Substitutions in an antibody Fv against a Thoeris anti-defense 2-like protein

The target is a Thoeris anti-defense 2-like domain-containing protein from Cytobacillus.

Target sequence: MNIQEAAKKAKEQGKHIQRDTDGGWECIKIKPTDSSDRCILVVIDGPKVSKTKPNAQRRGWQPSASDIVANDWIVVD

Starting Fv, with each chain numbered sequentially: VH: QVQLLESGAVLARPGTSVKISCKASGFTIDDYIIHWVKQRPGQGLEWIGGNSARYDVSMYDPKFQGRVTITADTSTSTVFMELSSLRSEDTAVYYCARLRRFSLAYWGQGTLVTVSS VL: DIQMTQSPSSLSASVGDRVTITCKASQDIKNKLSWYQQKPEKAPKSLIYYASKLQDGVPSRFSGSGSGTDYTLTISSLQPEDFATYYCLQISSSTLTFGGGTKVEIK

Here is the predicted structure of the unmutated complex.
Amino acid sequence: MNIQEAAKKAKEQGKHIQRDTDGGWECIKIKPTDSSDRCILVVIDGPKVSKTKPNAQRRGWQPSASDIVANDWIVVD
Amino acid sequence: QVQLLESGAVLARPGTSVKISCKASGFTIDDYIIHWVKQRPGQGLEWIGGNSARYDVSMYDPKFQGRVTITADTSTSTVFMELSSLRSEDTAVYYCARLRRFSLAYWGQGTLVTVSS
Amino acid sequence: DIQMTQSPSSLSASVGDRVTITCKASQDIKNKLSWYQQKPEKAPKSLIYYASKLQDGVPSRFSGSGSGTDYTLTISSLQPEDFATYYCLQISSSTLTFGGGTKVEIK
């Protein structure tokens, strides 16, 4: 699925997207929003060993060029 | 060909640290999640933690929190697991494995760590 | 934190037997469960992903089923090479949890 179709489907379902190579890991996923937060990289609360703060959401996620052209996007909860 | 090659067996004393490497070939670790799994002799599999090099995120099982650090060096295609304050119960085989499609399909050969008193 | 209860812990079976192994999760894991086979002194091998999908190169006698909290691995006709230990794994949370394992032995 390209990023457009994945983001659209995730918004409709209140879900997230990630690349297929992220393997469905719940620790990291992208929430598409229309808010001032833009898209959000969600780092799910767990053991506190990440550059982002525990429970932190990284607002304003910027896709790489590879992310934009990728066809391996999946919708995840 | 996807391969994960782990560093050699380690004999360590209690209270010291060990750092195990997992060198990837046939894929870019920048794009994949690498997990670490422990298995004590005659025991089951136990998840330690995982790392996303793409997002620079690591996550650990609470049992290992504070004693384990998982890092990635994308320039050498290598993921590391460092375990500190070693105890006798840390004697185990340690595997690295690549996550994709809700499964760990590729595994390293395992690294035996022996903690002797 | 999701607990995985795998049963039985061991079983004895003969070649040709139908073998059933179960994993029960402490909460709905939404089919985010995989099954592994491990032989002595070897790394685990992936059999089933997403509860029911057969990994490439895995014989069709292996199948997975279930939903919600209850999941099953079935070997329809046990072969000599299937004597091993089997594990389930959930990836429905940020932390991963293996089941306790099931050792399948020759009767």
């Amino acid at each position: 699925m390209n990023i457009q179709e994945a983001a659209k489907k995730a918004k409709e379902q209140g879900k997230h997207i990630q690349r297929d190579t992220d393997g469905g890991w719940e620790c990291i996923k992208i929430k598409p929003t229309d808010s001032s937060d833009r898209c959000i990289l969600v780092v799910i609360d767990g053991p506190k060993v990440s550059k982002t703060k525990p429970n932190a959401q990284r607002r304003g996620w910027q896709p790489s060029a590879s992310d934009i052209v990728a066809n391996d996007w999946i919708v995840v909860d | 060909q996807v391969q994960l090659l782990e560093s050699g067996a380690v004999l360590a004393r209690p209270g010291t640290s060990v750092k195990i490497s997992c060198k990837a070939s046939g894929f870019t670790i920048d794009d994949y999640i690498i997990h670490w799994v422990k298995q004590r002799p005659g025991q089951g599999l136990e998840w330690i933690g995982g790392n996303s090099a793409r997002y620079d995120v690591s996550m650990y099982d609470p049992k290992f929190q504070g004693r384990v650090t998982i890092t990635a060096d994308t320039s050498t295609s290598t993921v590391f697991m460092e375990l500190s304050s070693l105890r006798s119960e840390d004697t185990a085989v340690y595997y690295c494995a690549r996550l994709r499609r809700f499964s760990l399909a590729y595994w390293g050969q395992g690294t035996l760590v022996t903690v002797s008193s | 934190d999701i607990q995985m209860t795998q049963s039985p812990s061991s079983l004895s079976a003969s070649v040709g037997d139908r073998v059933t192994i179960t994993c029960k999760a402490s909460q709905d894991i939404k089919n985010k469960l995989s099954w592994y086979q491990q032989k002595p002194e070897k790394a685990p091998k992936s059999l089933i992903y997403y509860a029911s999908k057969l990994q490439d190169g895995v014989p069709s006698r292996f199948s997975g089923s279930g939903s919600g909290t209850d999941y099953t691995l079935t070997i329809s006709s046990l072969q000599p090479e299937d004597f091993a230990t089997y594990y389930c794994l959930q990836i429905s949370s940020s932390t991963l949890t293996f089941g306790g394992g099931t050792k399948v032995e020759i009767k």

Structures and outcomes alike are computed rather than measured, with each effect drawn from a comparison of predicted interfaces.

Step 1 makes heavy p.Asp31Asn, p.Gly50Met and p.Ser58Pro. Asp31 grazes target Thr21, Gly50 grazes target Trp25, and Ser58 has no lasting contact. Predicted affinity decreases sharply from the starting design, which remains the running best. No reliable pose emerges. Methionine may crowd Trp25, or proline may distort CDR-H2.

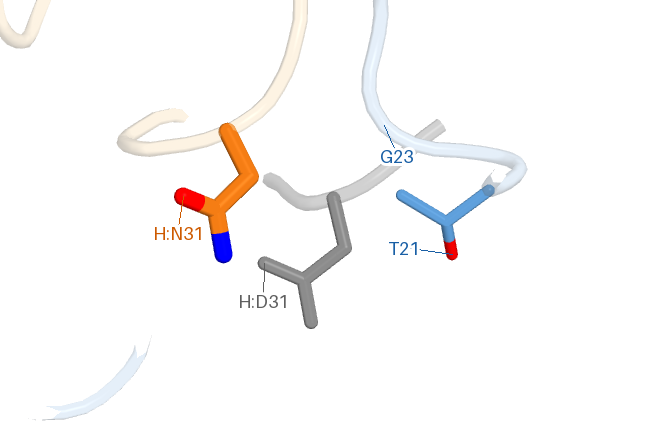
Heavy p.Asp31Asn, with the old side chain in gray, the new one in orange, and target Thr21 and Gly23 in blue. These views use one predicted model apiece and draw its polar contacts as dashes; only those that persist from model to model count as bonds in the text.

Step 2 pairs heavy p.Gly50Tyr with light p.Ile91Tyr, replacing residues that brush target Trp25 and Gly23, respectively. The result is a large predicted loss. The binder cannot be placed with confidence, perhaps because one or both rings lack room.

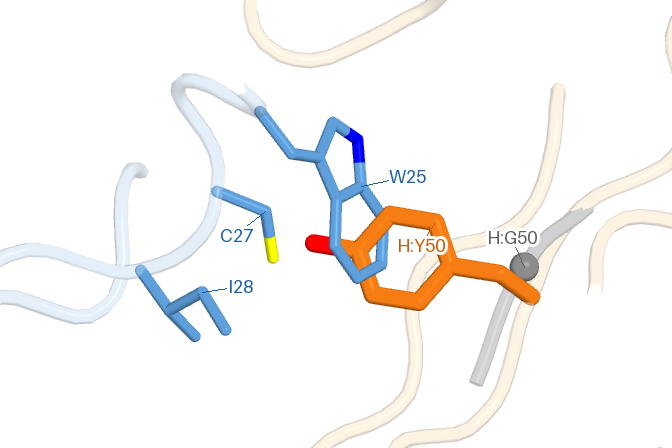
Heavy p.Gly50Tyr, overlaid on the earlier pose, with target Trp25, Cys27 and Ile28.

Step 3 tries heavy p.Tyr32Arg and light p.Ser94Asn. Tyr32 has no stable contact, while Ser94 lies against target Cys27 and makes hydrogen bonds involving backbone with target Trp25 and Asp45. Computed binding is about the same, and neither substitution is kept. Arg32 reaches target Thr21, and Asn94 adds target Ile44 to the serine's partners. Heavy Met59 loses target Pro47, which may offset these additions.

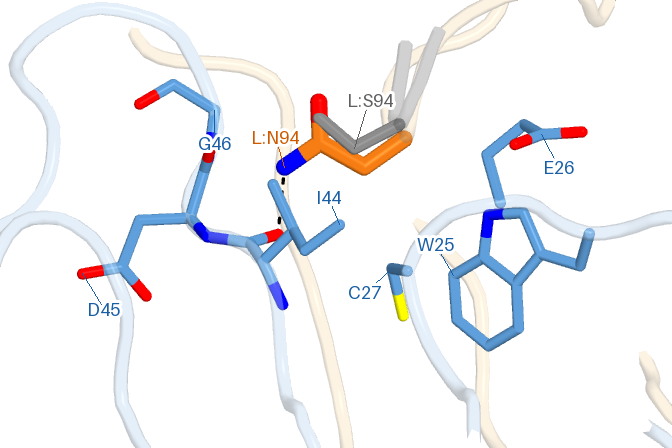
Light p.Ser94Asn with target Trp25, Cys27, Ile44 and Asp45.

Step 4 combines heavy p.Tyr32Gln and p.Met59Phe with light p.Ser94Gly. Met59 rests against target Trp25, Gly46 and Pro47, sharing Trp25 with Ser94, while Tyr32 has no firm partner. The set is predicted to destabilize the complex strongly. The pose is uncertain, but a rigid ring and a more flexible backbone could both disturb the fit around Trp25.

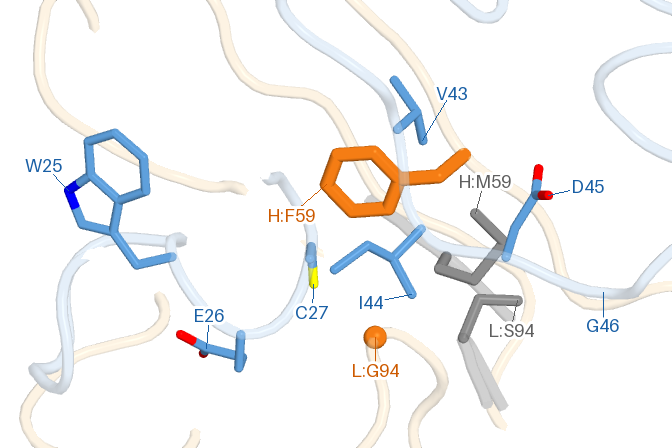
Light p.Ser94Gly and heavy p.Met59Phe with target Trp25, Cys27, Asp45 and Gly46.

Step 5 makes heavy p.Asp56Tyr, p.Met59Leu and p.Arg101Ala. Asp56 has no regular partner, Met59 covers target Trp25, Gly46 and Pro47, and Arg101 skims target Gly23. Predicted affinity hardly moves, so the running best stands. Leu59 contacts target Trp25, Cys27 and Gly46, while the other new residues make only glancing contacts. Leucine seems to supply much the same nonpolar surface as methionine.

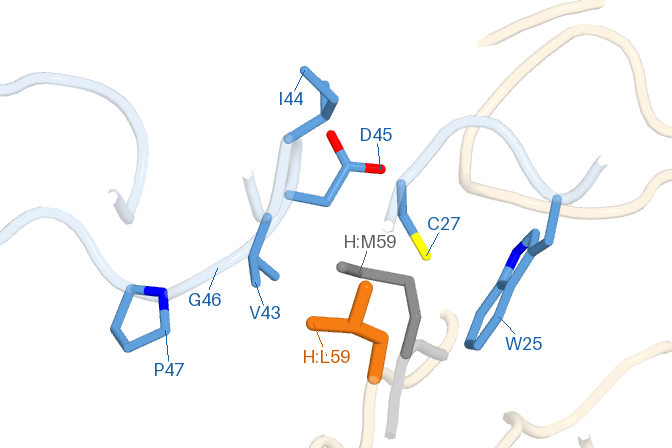
Heavy p.Met59Leu with target Trp25, Cys27, Gly46 and Pro47.

Step 6 introduces heavy p.Tyr32Ser, p.Tyr55Ile and p.Ser58Phe. Of the old residues, only Tyr55 steadily engages the target, at Ile28 and Leu41. Computed binding goes down steeply. There is no dependable pose, though isoleucine may cover that hydrophobic patch less well than tyrosine.

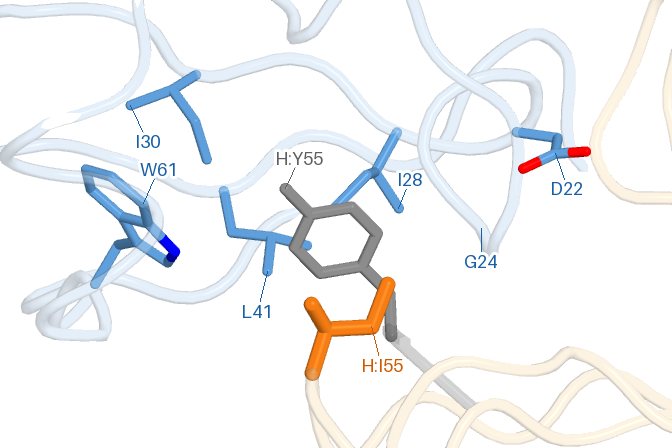
Heavy p.Tyr55Ile with target Asp22, Ile28, Leu41 and Trp61.

Step 7 makes heavy p.Tyr32Lys, p.Asp56Ile and p.Ser58His, all at positions without a persistent target contact. Predicted affinity decreases. The pose is unresolved, and the old contacts do not explain the loss.

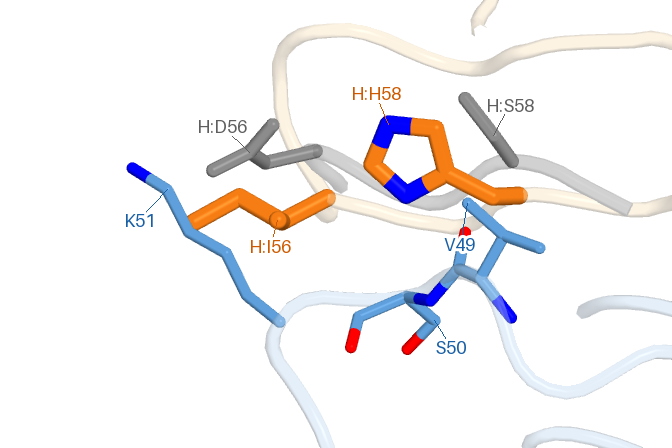
Heavy p.Asp56Ile and p.Ser58His, overlaid on the earlier pose, with target Val49, Ser50 and Lys51.

Step 8 pairs heavy p.Tyr32Phe with heavy p.Leu99Val. Tyr32 lacks a steady partner, and Leu99 sits against target Trp25. The prediction is essentially unchanged, and the pair is set aside. Phe32 meets target Thr21, but the shorter Val99 leaves Trp25. Heavy Met59 and light Ser94 also lose contacts along target Asp45 to Pro47, so these contacts may be dispensable in this setting.

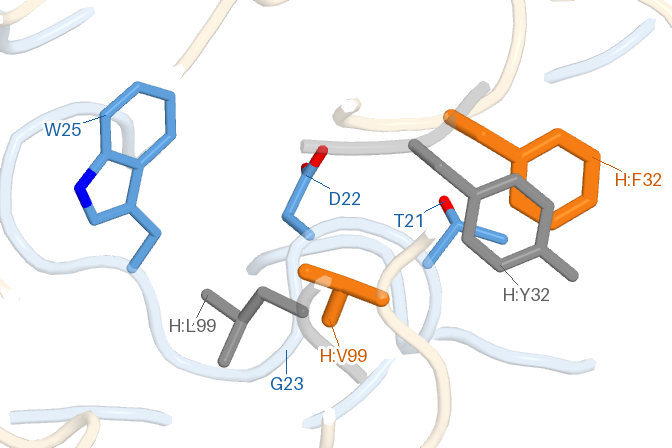
Heavy p.Leu99Val and p.Tyr32Phe with target Thr21, Asp22, Gly23 and Trp25.

Step 9 tries heavy p.Arg54His and p.Met59Tyr. Arg54 lies near the like charge of target Arg19, and Met59 contacts target Trp25, Gly46 and Pro47. A large predicted loss follows, with no trustworthy pose. Any relief of charge repulsion is apparently outweighed, whether by losing the arginine or by putting a ring at heavy 59.

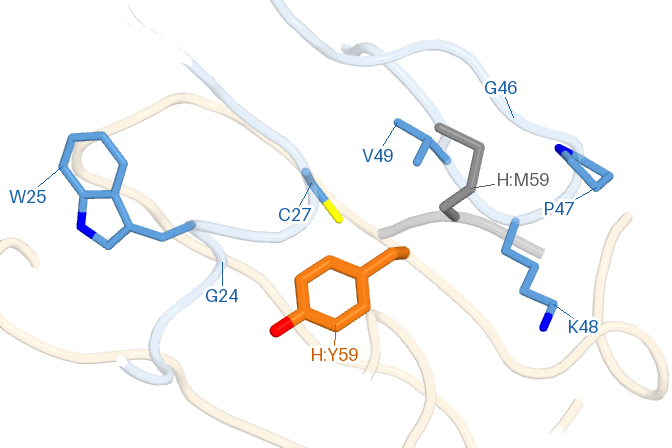
Heavy p.Met59Tyr with target Trp25, Cys27, Gly46 and Pro47.

Step 10 combines heavy p.Gly50Glu, p.Ser58Tyr and p.Arg100His. Gly50 and Arg100 lightly touch target Trp25 and Gly23, respectively, and Ser58 has no steady partner. Predicted affinity decreases greatly, and the pose is again uncertain. All three replacements of Gly50 accompany large losses, suggesting little room beside Trp25, although none is tested alone.

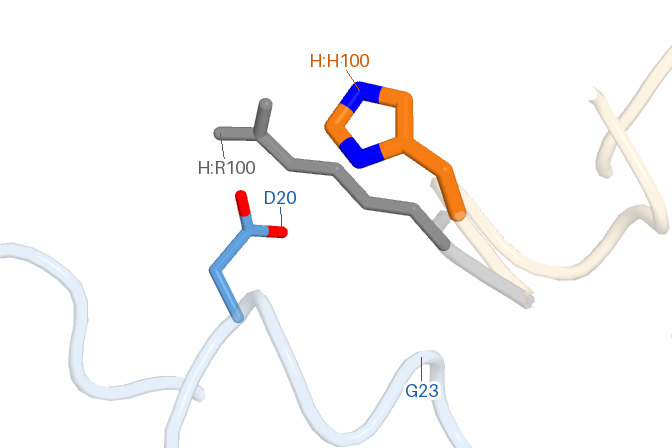
Heavy p.Arg100His, overlaid on the earlier pose, with target Asp20 and Gly23.

Step 11 makes heavy p.Ser52Phe and p.Leu99Ile with light p.Ser92Asn. Ser52 and Leu99 both contact target Trp25, while Ser92 has no lasting contact. Computed binding stays level, and nothing is carried forward. The binder shifts, bringing Phe52 against target Gly24 and Ile28 and leaving Ile99 with only faint contacts. CDR-H1 gains contacts with target Gly23 and Gly24, which may compensate for lost packing on Trp25.

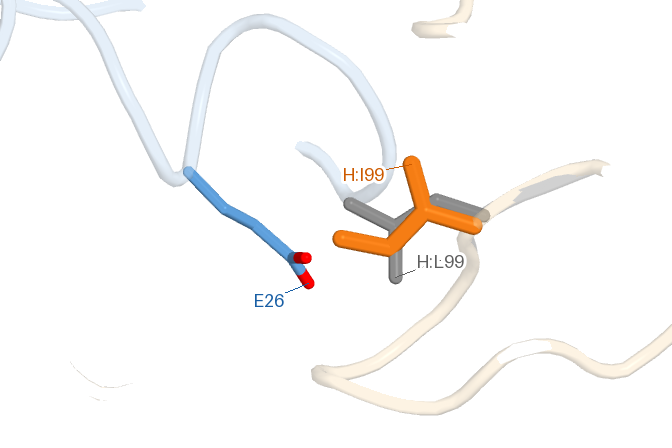
Heavy p.Leu99Ile with target Glu26, the old binder overlaid on the new pose.

Step 12 pairs heavy p.Ser58Thr with light p.Ser92Tyr. Neither serine consistently touches the target. Computed binding goes down, and no convincing pose is found. The bulk of tyrosine could be responsible, but the contacts offer no explanation.

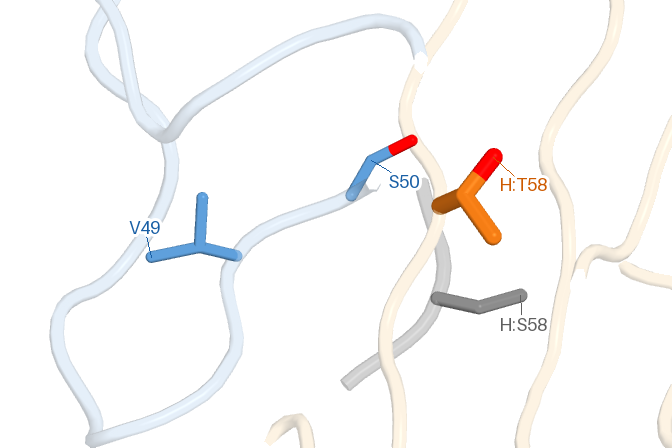
Heavy p.Ser58Thr with target Val49 and Ser50.

Step 13 introduces heavy p.Tyr32Asn and p.Arg54Phe with light p.Ser94Asp. Tyr32 has no firm contact, Arg54 neighbors target Arg19, and Ser94 engages target Trp25, Cys27 and Asp45. Together they are predicted to destabilize the complex severely. Without a reliable pose the cause is open, though Asp94 would bring negative charge near target Glu26 and Asp45.

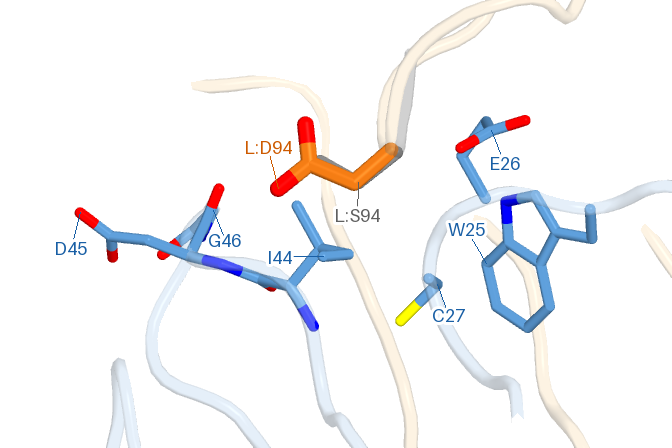
Light p.Ser94Asp, overlaid on the earlier pose, with target Trp25, Glu26, Cys27 and Asp45.

Step 14 makes heavy p.Arg100Gly and light p.Thr95Ile. Arg100 grazes target Gly23, and Thr95 has no stable contact. Predicted affinity increases, and this variant becomes the running best. Neither new residue adds a contact, and light Ser94 loses its hydrogen bond to target Asp45, so contacts at the substituted sites do not explain the gain. Removing a long, charged side chain may let CDR-H3 settle, but either substitution could be responsible.

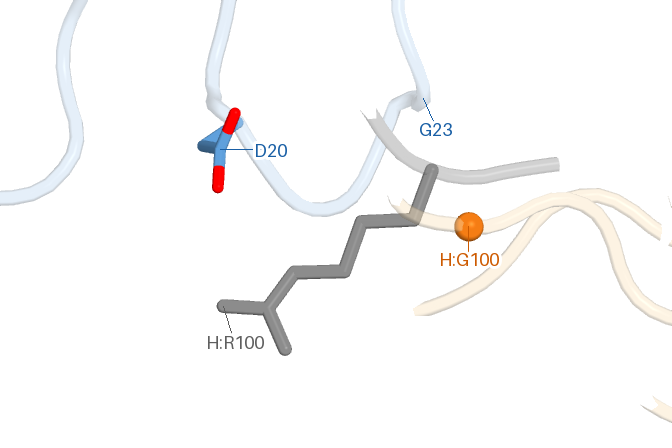
Heavy p.Arg100Gly with target Asp20 and Gly23.

Step 15 tries heavy p.Asn51Trp, p.Arg54Tyr and p.Phe102Val. Asn51 skims target Trp25. Arg54 now lies against target Arg19, hydrogen-bonds to target Thr21 and forms a salt bridge with target Asp22. Phe102 covers target Gly23 and Gly24, bonding backbone to backbone with Gly23. The outcome is a predicted loss. Tyr54 hydrogen-bonds to target Ser64 and Asp67 instead, while Trp51 and Val102 scarcely reach the target. Losing the salt bridge and the close fit over the glycines is a plausible cause.

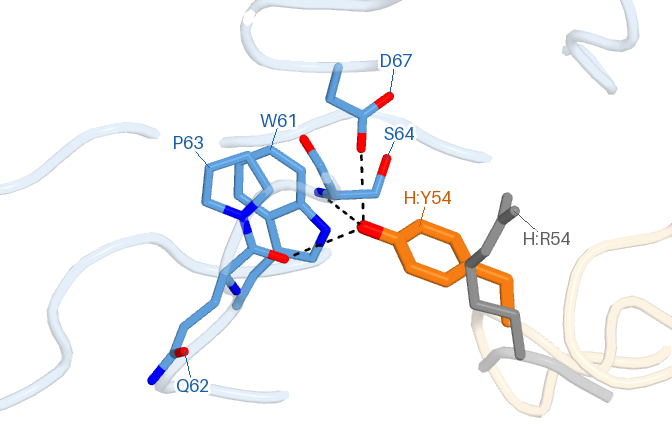
Heavy p.Arg54Tyr with target Trp61, Ser64 and Asp67, the old binder overlaid on the new pose.

Step 16 combines heavy p.Ile33Thr, p.Ser58Thr and p.Gly100Ala. Ile33 contacts target Asp22 and Trp25, Ser58 has no regular partner, and Gly100 brushes target Gly23. Computed binding goes up, and all three enter the running best. Thr33 keeps Trp25 but no longer presses on Asp22, while the other two sites add no contacts. Taking nonpolar bulk away from a carboxylate may help, though that effect is not isolated.

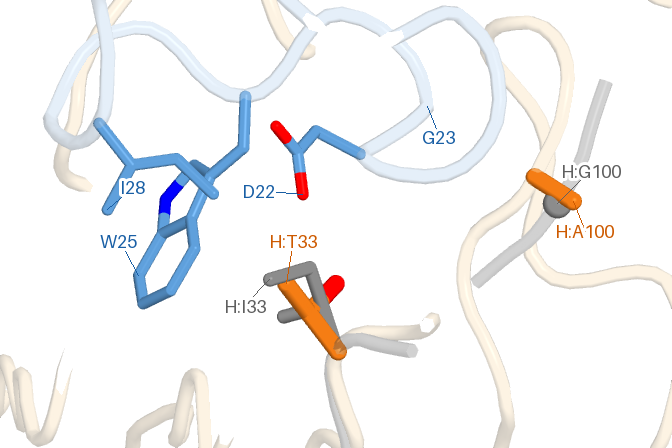
Heavy p.Ile33Thr and p.Gly100Ala with target Asp22, Gly23, Trp25 and Ile28.

Step 17 makes heavy p.Ala100Gly and p.Ala105Asp with light p.Ile91Thr. Ala100 grazes target Gly23, Ala105 has no steady contact, and Ile91 skims target Gly23, Gly24 and Glu26. The set is predicted to stabilize the complex and becomes the running best. The new residues touch the target faintly at most, but heavy Tyr55 gains a hydrogen bond to target Asp22. The benefit may therefore be indirect, through an adjustment in how the loops sit.

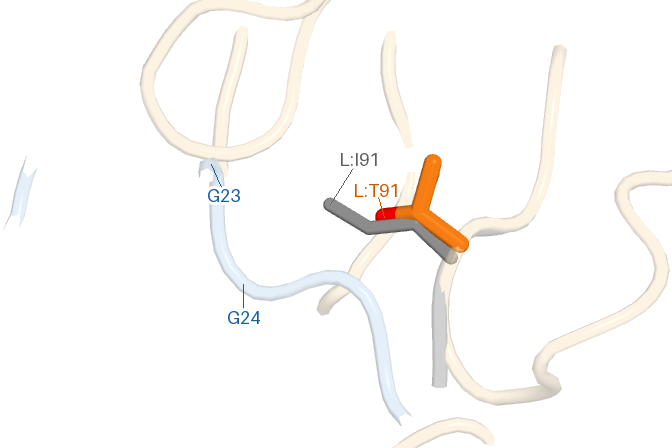
Light p.Ile91Thr with target Gly23 and Gly24.

Step 18 pairs heavy p.Asn51Trp with heavy p.Tyr55Phe. Asn51 brushes target Trp25. Tyr55 rests on target Ile28, Leu41 and Trp61, hydrogen-bonds to target Asp22 and makes a backbone hydrogen bond with target Arg58. Predicted affinity decreases sharply, and the pair is dropped. Phe55 keeps Ile28, Leu41 and Arg58 but loses Asp22 and Trp61, and Trp51 has no lasting contact. The pose shifts, with CDR-H1 giving up contacts at target Thr21 and Trp25 as CDR-H3 picks up Thr21 and Asp22. The missing hydroxyl may matter, but so may the bulky Trp51, which also accompanies the loss in step 15.

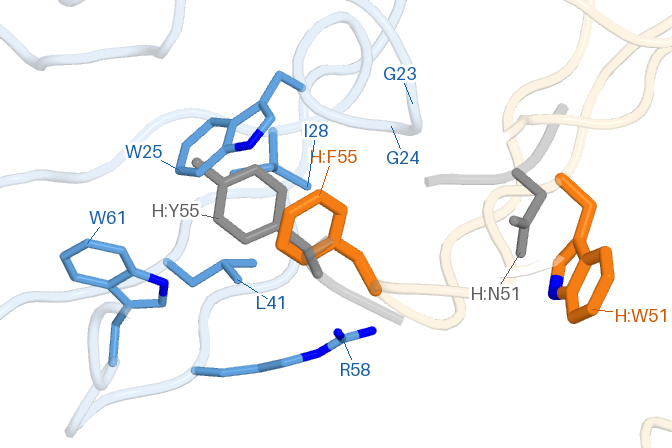
Heavy p.Tyr55Phe and p.Asn51Trp with target Trp25, Ile28, Leu41, Arg58 and Trp61.

The overall best is the design from step 17. It carries heavy p.Ile33Thr, p.Ser58Thr, p.Arg100Gly and p.Ala105Asp, with light p.Ile91Thr and p.Thr95Ile. Its predicted gain over the start is large, and its interface is modelled with moderate confidence.

Final Fv: VH: QVQLLESGAVLARPGTSVKISCKASGFTIDDYTIHWVKQRPGQGLEWIGGNSARYDVTMYDPKFQGRVTITADTSTSTVFMELSSLRSEDTAVYYCARLGRFSLDYWGQGTLVTVSS VL: DIQMTQSPSSLSASVGDRVTITCKASQDIKNKLSWYQQKPEKAPKSLIYYASKLQDGVPSRFSGSGSGTDYTLTISSLQPEDFATYYCLQTSSSILTFGGGTKVEIK

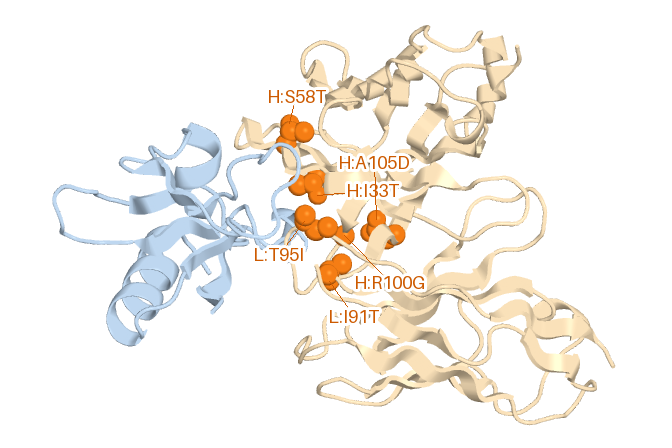
The final complex, with the target in pale blue, the binder in pale orange and side chains that differ from the start as orange spheres.

The predictions favor a binder that surrounds target Trp25 and follows the stretch from target Asp20 to Ile28. Heavy Thr33, His35, Met59 and Leu99 enclose the tryptophan, and light Ser94 hydrogen-bonds to it and to target Cys27. Heavy 59 appears to suit an aliphatic side chain such as methionine or leucine, and light 94 a neutral polar one such as serine or asparagine. Heavy Phe102 lies over target Gly24 and bonds to the backbone of target Gly23.

Beside this core, the predictions favor tyrosine at heavy 55, whose ring covers target Ile28, Leu41 and Trp61 while its hydroxyl can reach target Asp22. Heavy Val57 extends that nonpolar contact to target Val43. Positive side chains meet the target's acids: heavy Arg54 pairs with Asp22 despite the nearby Arg19, light Lys32 with Glu26, and heavy Arg101 with Asp20, although alanine at heavy 101 is tolerated in the starting background.

The changes to avoid, on these predictions, are larger residues at heavy Gly50, tryptophan at heavy 51, rings at heavy 54 or 59, replacement of heavy Tyr55, and glycine or aspartate at light 94. The predicted gains come with smaller residues at heavy 33, heavy 100 and light 91, with the main contacts left in place. Every step changes several residues, so each single-position preference remains an inference.